# Substitutions in a minibinder against a PAAR motif protein

The target is a PAAR motif protein, with this sequence: MGKPAARKGDLVVTSCTHQVQGQPPAPAPPIVAPMPIPFQGKFEQKLSKKVKIGGKLVALKGSQGKTQAHPPIPPPGTSPIKFVKEPNKTAEITKGSSSVKIEGKPVARIGDPVKTCSELPPPHGTVTPGPGKPTKVFIGG

The starting design is a 63-residue minibinder: GKEEFEVTLIMDKDGNITIKSVEIEYDEVDFDEEKLREAVRKNPDKKKEKDKLRTTIRMPFKQ

All the structures here, and all the effects on binding drawn from them, are computed predictions rather than measurements.

## The third strand and the helix that follows it

Compared with the starting design, our first baseline, Asp30Lys is predicted to bind worse. Asp30, on the binder's third strand, lies against the target's Lys52 and hydrogen-bonds to the backbone of its Gly54 and Gly55. With lysine there, the binder cannot be placed reliably on the target. A likely cause is that the substitution removes a hydrogen-bond acceptor and sets one positive charge beside another.

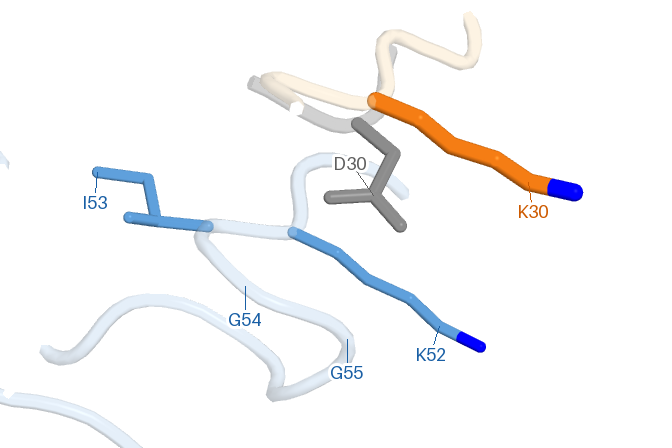
Asp30Lys, with the old side chain in gray, the new one in orange, and target residues Lys52, Ile53, Gly54 and Gly55 in blue. Throughout, dashed lines are the polar contacts of just the one model drawn; some don't hold up in repeat predictions, and the text doesn't count them.

Arg37Met leaves predicted binding about as it is. Arg37, in the binder's first helix, only grazes the target's Lys136, and methionine finds no lasting contact. Elsewhere, binder Glu33 picks up target Thr135, while binder Lys20 and Leu36 lose their contacts with target Ser99 and Val137, respectively. The arginine seems dispensable, but with nothing gained the baseline stays.

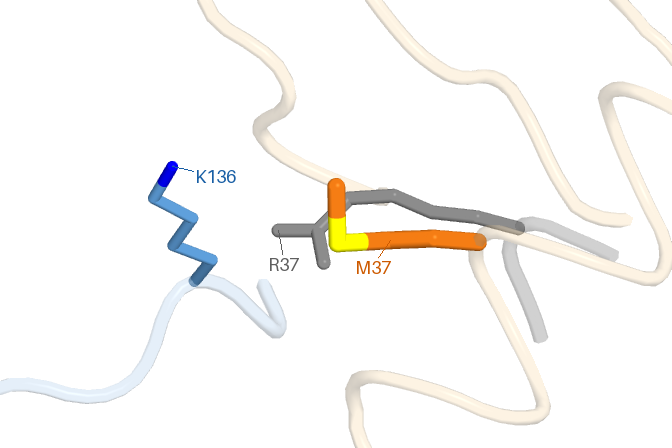
Arg37Met beside the target's Lys136.

Putting Asp30Ser into the baseline loosens its modelled grip on the target. Serine just brushes target Lys52 and does not reproduce the aspartate's hydrogen bonds to the Gly54 and Gly55 backbone. New contacts, from binder Glu23 to target Lys101 and binder Tyr26 to target Glu103, do not compensate. Since a neutral residue also costs something, I suspect the carboxylate itself is useful here.

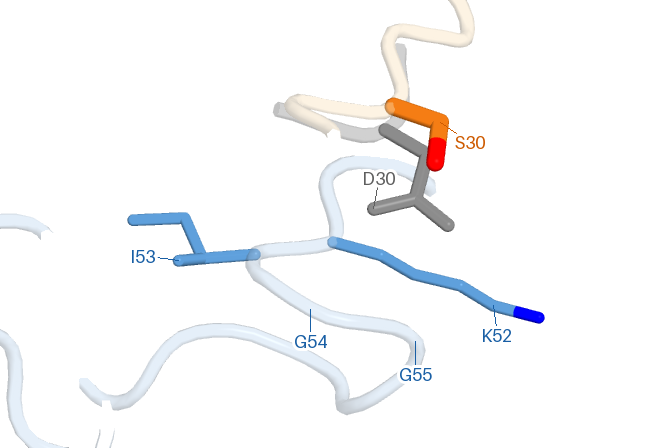
Asp30Ser with target residues Lys52 through Gly55.

## Around target residues 136 to 138

At first look, Ile17Gln seems to hurt predicted binding badly. Ile17, on the binder's second strand, makes a main-chain hydrogen bond with the target's Phe138, and the mutant has no dependable bound arrangement. Glutamine could make the same bond, so the contacts do not explain the loss. Perhaps the hydrophobic, β-branched isoleucine helps keep the binder's own strand in shape.

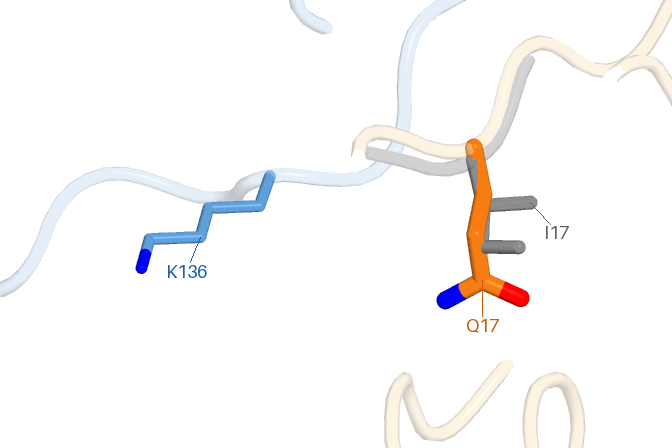
Ile17Gln near the target's Lys136.

Against the baseline, Glu33Asn is expected to bind worse. From the binder's first helix, Glu33 rests on target Lys136 and Val137 and hydrogen-bonds to the Lys136 backbone. The asparagine mutant's position on the target is too uncertain to read contacts from. Its side chain is both shorter and uncharged, and either difference could matter beside a lysine.

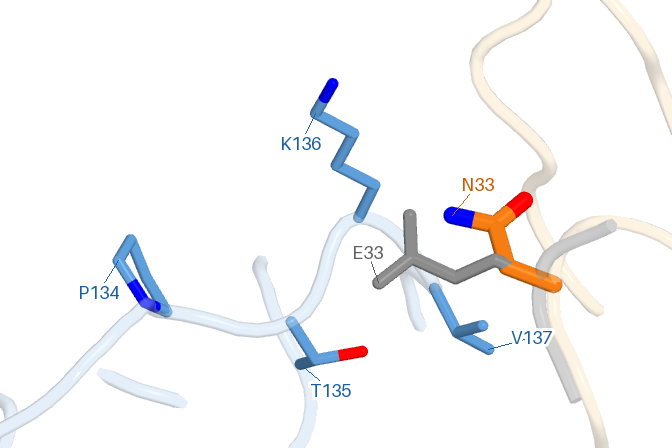
Glu33Asn with target residues Pro134, Thr135, Lys136 and Val137.

The computed effect of Asn16Glu is to leave binding much the same. At this second-strand position, glutamate leans on the target's Phe138 as asparagine does, and binder Ser21 settles against target Ser99. The contact with Phe138 apparently tolerates either an amide or an acid. The substitution is not carried forward.

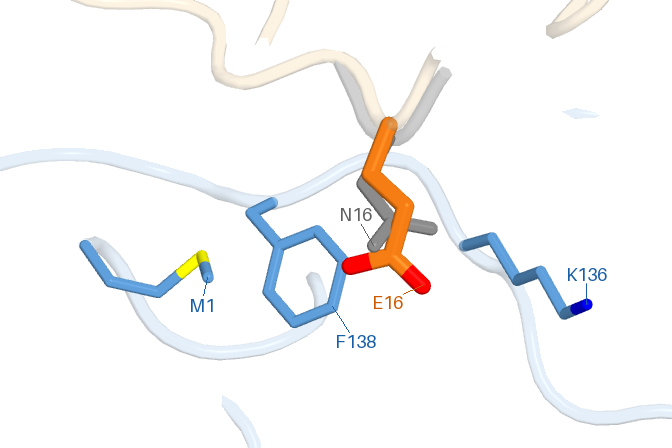
Asn16Glu with target residues Met1, Lys136 and Phe138.

## Target residues 99 to 101 and the other lysine-bearing segments

Introducing Ser21Gln improves the baseline's predicted hold on the target. This second-strand residue makes only glancing contact with target Ser99 and Val100, whether it is serine or glutamine, so the contacts offer no clear reason for the gain. Glutamine may simply suit the strand better. The mutant becomes the new baseline.

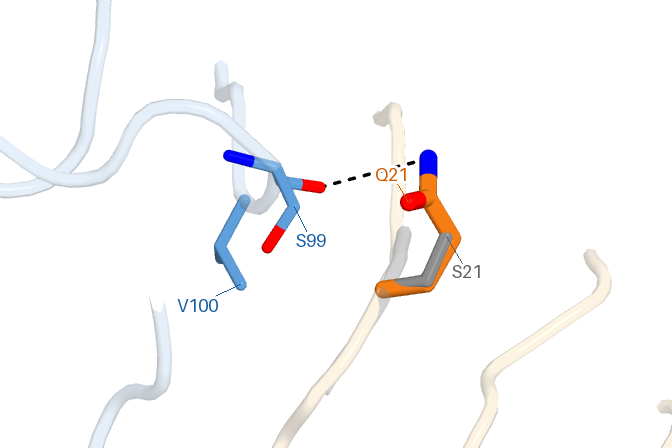
Ser21Gln beside the target's Ser99 and Val100.

On a quick reading, Glu33Asp looks neutral for predicted binding. In the current baseline, binder Glu33 still lies on target Lys136 and Val137, whereas the shorter aspartate scarcely reaches them. Aspartate is about the size of asparagine, which fared worse, so the negative charge near Lys136 may count for more than close packing. The baseline keeps its glutamate.

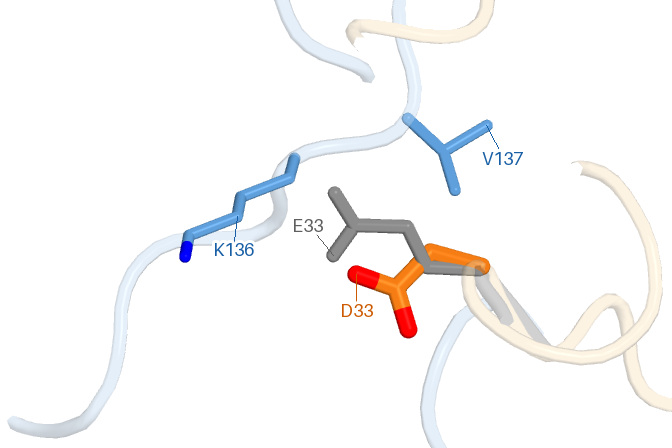
Glu33Asp beside the target's Lys136 and Val137.

Relative to the baseline, Glu23Leu is computed to bind worse. Glu23, on the binder's second strand, only skims the target's Lys101. Leucine makes fuller contact with it, and binder Glu28 also comes up against target Lys50. More contact is evidently not enough, and I would guess that it fails to repay the loss of a negative charge near the lysine.

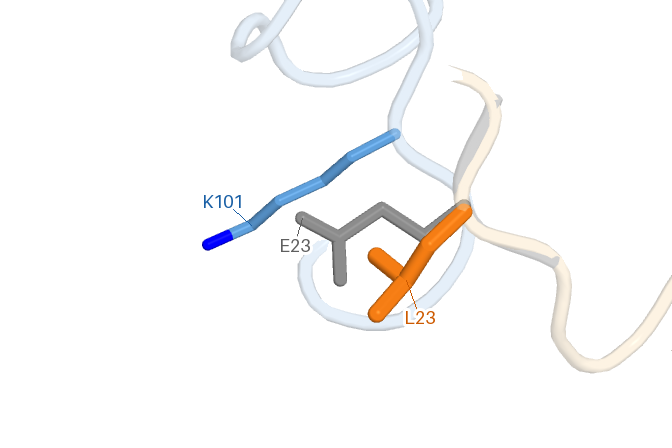
Glu23Leu next to the target's Lys101.

What Asp30Trp does to predicted binding is weaken it severely. The binder's aspartate fits against target Lys52 and bonds to the backbone at Gly54 and Gly55, but with tryptophan no convincing complex emerges. An indole cannot stand in for a carboxylate as an acceptor, and its bulk may crowd the turn. Lysine, serine and tryptophan all point to a preference for aspartate here.

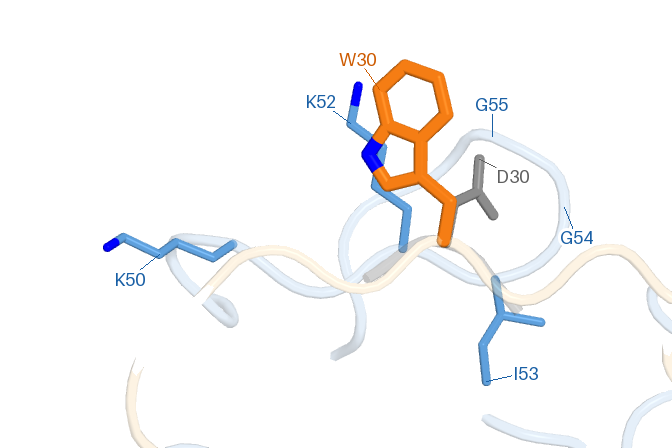
Asp30Trp with target residues Lys50 and Lys52 through Gly55.

## Side chains along the paired strands

Building Ile17Val into the baseline weakens its modelled hold. The main-chain hydrogen bond to the target's Phe138 survives, so nothing in the contacts accounts for this. Valine keeps the branching and hydrophobicity of isoleucine and costs less than glutamine did, which would fit a role for this side chain in the binder's own packing.

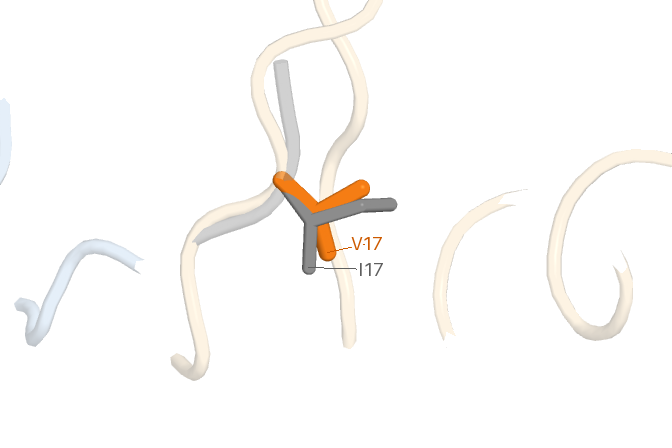
Ile17Val, with no target residue near enough to be drawn.

A first look at Ile19Val suggests serious harm to predicted binding. Ile19, on the binder's second strand, nestles among target Val100, Val137 and Ile139 while its backbone pairs with target Phe138 and Gly140. Valine keeps the pairing but loses the hydrophobic contacts, and new hydrogen bonds from binder Ile17 and Glu33 to the target's Lys136 backbone do not rescue it. Being one methylene smaller seems enough to leave this patch unfilled.

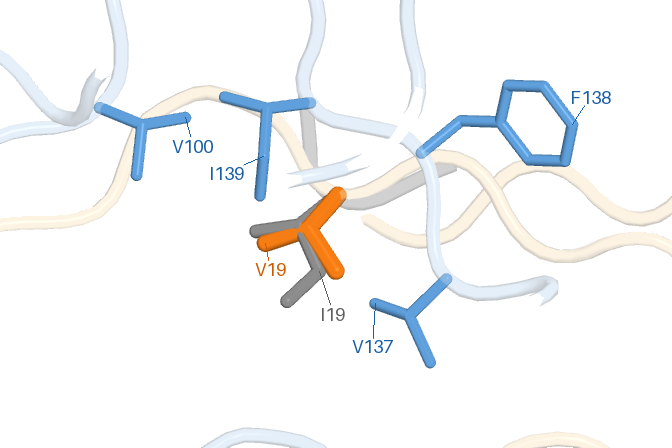
Ile19Val among target residues Val100, Val137, Phe138 and Ile139.

Set against the baseline, Ile19Asn is predicted to bind far worse. Where isoleucine sits on the target's Val100, Val137 and Ile139, asparagine leaves the binder without a trustworthy placement. Burying an amide among aliphatic side chains would strip it of water without offering new partners, which probably explains the result.

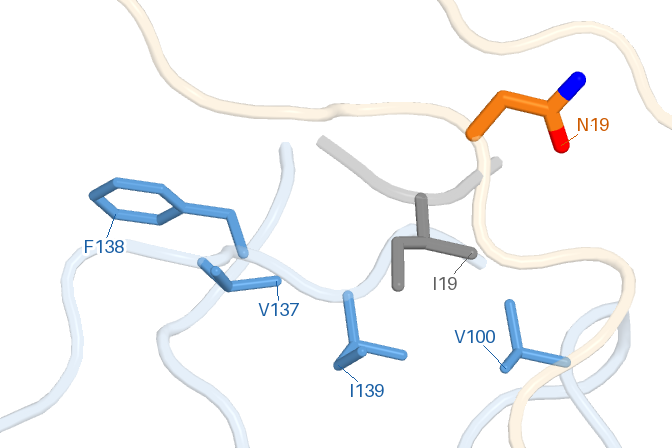
Ile19Asn laid onto the earlier design's pose, with target residues Val100, Val137, Phe138 and Ile139.

The modelled effect of Glu23Asp is to weaken binding. Both acids make only marginal contact with target Lys101, but in the mutant the neighbouring binder residue, Val22, loses its main-chain hydrogen bond to target Ser99. Aspartate is a poor strand former and may disturb the pairing. Taken with the leucine mutant, this suggests that position 23 benefits from both glutamate's charge and its better fit in a strand.

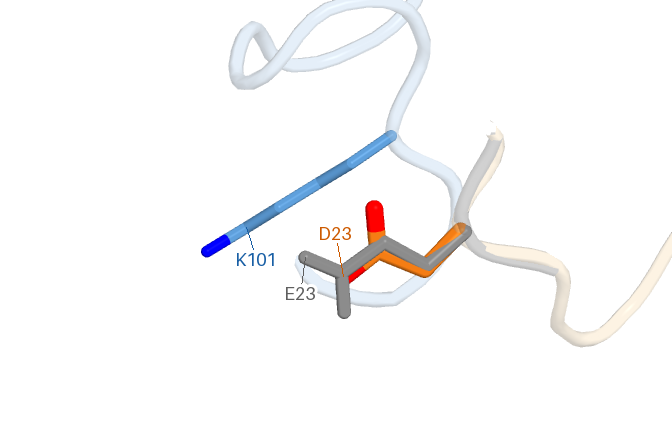
Glu23Asp next to the target's Lys101.

Grafting Val29Phe onto the baseline tightens its predicted grip. Val29, on the binder's third strand, pairs through its backbone with target Lys50 and Lys52 and touches target Val51. Phenylalanine keeps the pairing but gives up the Val51 contact, while binder Asp12 comes to rest on target Met1. These changes do not obviously explain the gain, and I would not claim a new aromatic contact. Phe29 joins Gln21 in the baseline.

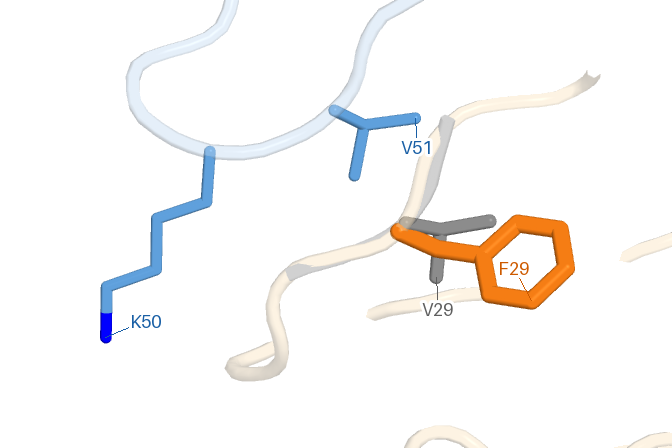
Val29Phe beside the target's Lys50 and Val51.

## The cluster around target Val100 and its margins

In brief, Ile19Asp looks very damaging to computed binding. The isoleucine that covers target Val100, Val137 and Ile139 gives way to a carboxylate, and the binder again has no well-defined place on the target. A charge is expensive to bury in such surroundings. With valine and asparagine also faring so poorly, the site appears to need both hydrophobicity and sufficient bulk.

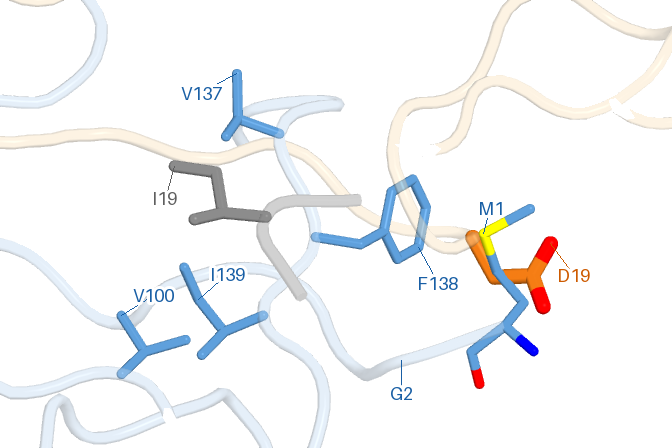
Ile19Asp laid onto the earlier design's pose, with target residues including Val100, Val137, Phe138 and Ile139.

Versus the baseline, Val22Ala is expected to bind far worse. Val22, on the binder's second strand, pairs with the backbone of target Ser99 and Lys101 and sets its side chain on target Val100. Alanine keeps the pairing alone. Binder Ile24 gains a contact with target Ile102, but binder Tyr26 loses its backbone hydrogen bond to target Lys50. As at position 19, strand pairing seems to need hydrophobic packing alongside it.

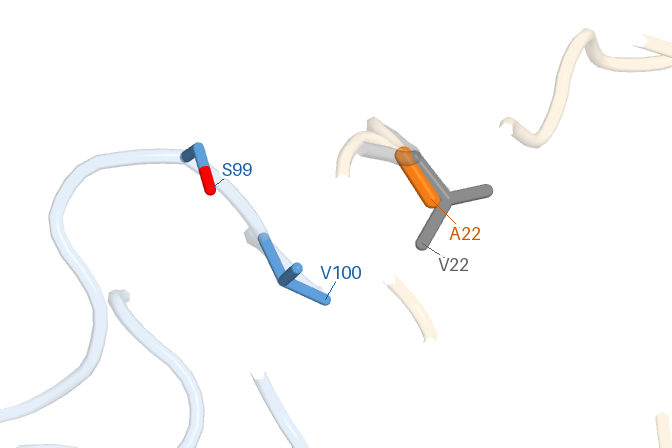
Val22Ala beside the target's Ser99 and Val100.

What Lys20Glu does to predicted binding is strengthen it. This second-strand residue hydrogen-bonds through its backbone to target Ser99 with either side chain. The new contacts appear further along, where binder Glu25 meets target Glu103 and bonds to the backbone of target Gly104. The charge reversal may also suit a site rich in lysines, although Glu20 shows no salt bridge. The substitution is carried into the baseline.

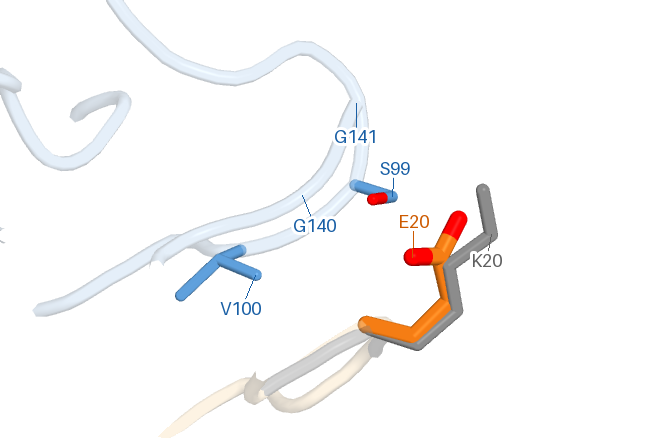
Lys20Glu with target residues Ser99, Val100, Gly140 and Gly141.

Adding Glu33Thr to this baseline loosens its computed grip. Threonine hardly reaches target Lys136 and Val137, on which the glutamate rests, and binder Glu25 loses its new contacts with target Glu103 and Gly104. Aspartate made similarly faint contact and was tolerated, so the missing charge, shared with asparagine, is the likelier cause. Glu33 stays.

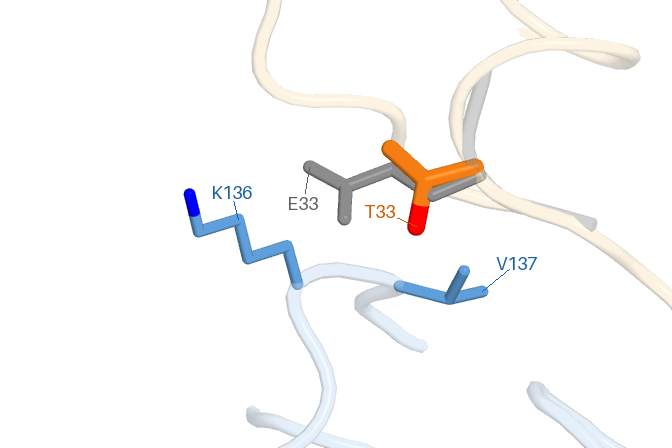
Glu33Thr beside the target's Lys136 and Val137.

## The interface as a whole

The best design overall is Lys20Glu/Ser21Gln/Val29Phe. It is predicted to bind far better than the starting design, and its interface is modelled with confidence.

Its sequence is: GKEEFEVTLIMDKDGNITIEQVEIEYDEFDFDEEKLREAVRKNPDKKKEKDKLRTTIRMPFKQ

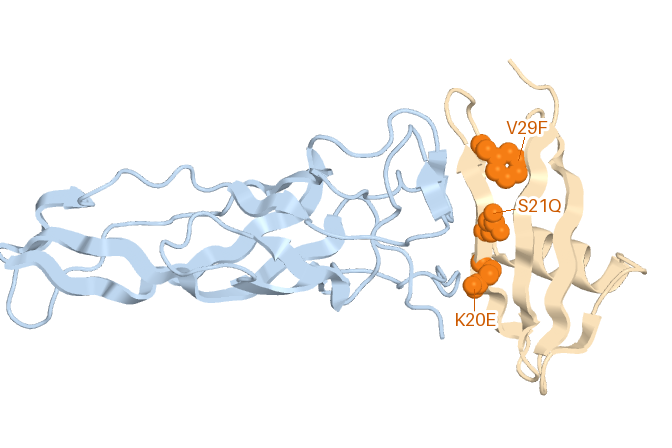
The whole final complex, with the target in pale blue, the binder in pale orange, and the side chains changed by Lys20Glu/Ser21Gln/Val29Phe as orange spheres.

The predictions favor a binder that pairs its strands with the target's exposed backbone. Binder Ile17 and Ile19 pair along target Phe138 to Gly140, binder Val22 and Ile24 along target Ser99 to Glu103, and binder Phe29 and Phe31 along target Lys50 to Gly54.

On that framework they favor hydrophobic side chains large enough to reach the target's aliphatic residues, above all isoleucine at binder position 19 and valine at 22. Isoleucine is also preferred at 17, perhaps for the binder's own fold. Binder Ile24 and Phe31 both cover target Val51, and binder Leu36 meets target Val137, though none of these is tested by substitution.

Near the target's lysines, the predictions favor acids on the binder: aspartate at 30 for the glycine turn, glutamate at 23, and either glutamate or aspartate at 33. They also favor Glu20, Gln21 and Phe29, for reasons the contacts leave largely open, while positions 16 and 37 tolerate the substitutions tried. What they disfavor is shrinking the side chains at 17, 19 or 22, putting polar groups at 17 or 19, shortening Glu23, and giving up the carboxylates at 23, 30 or 33.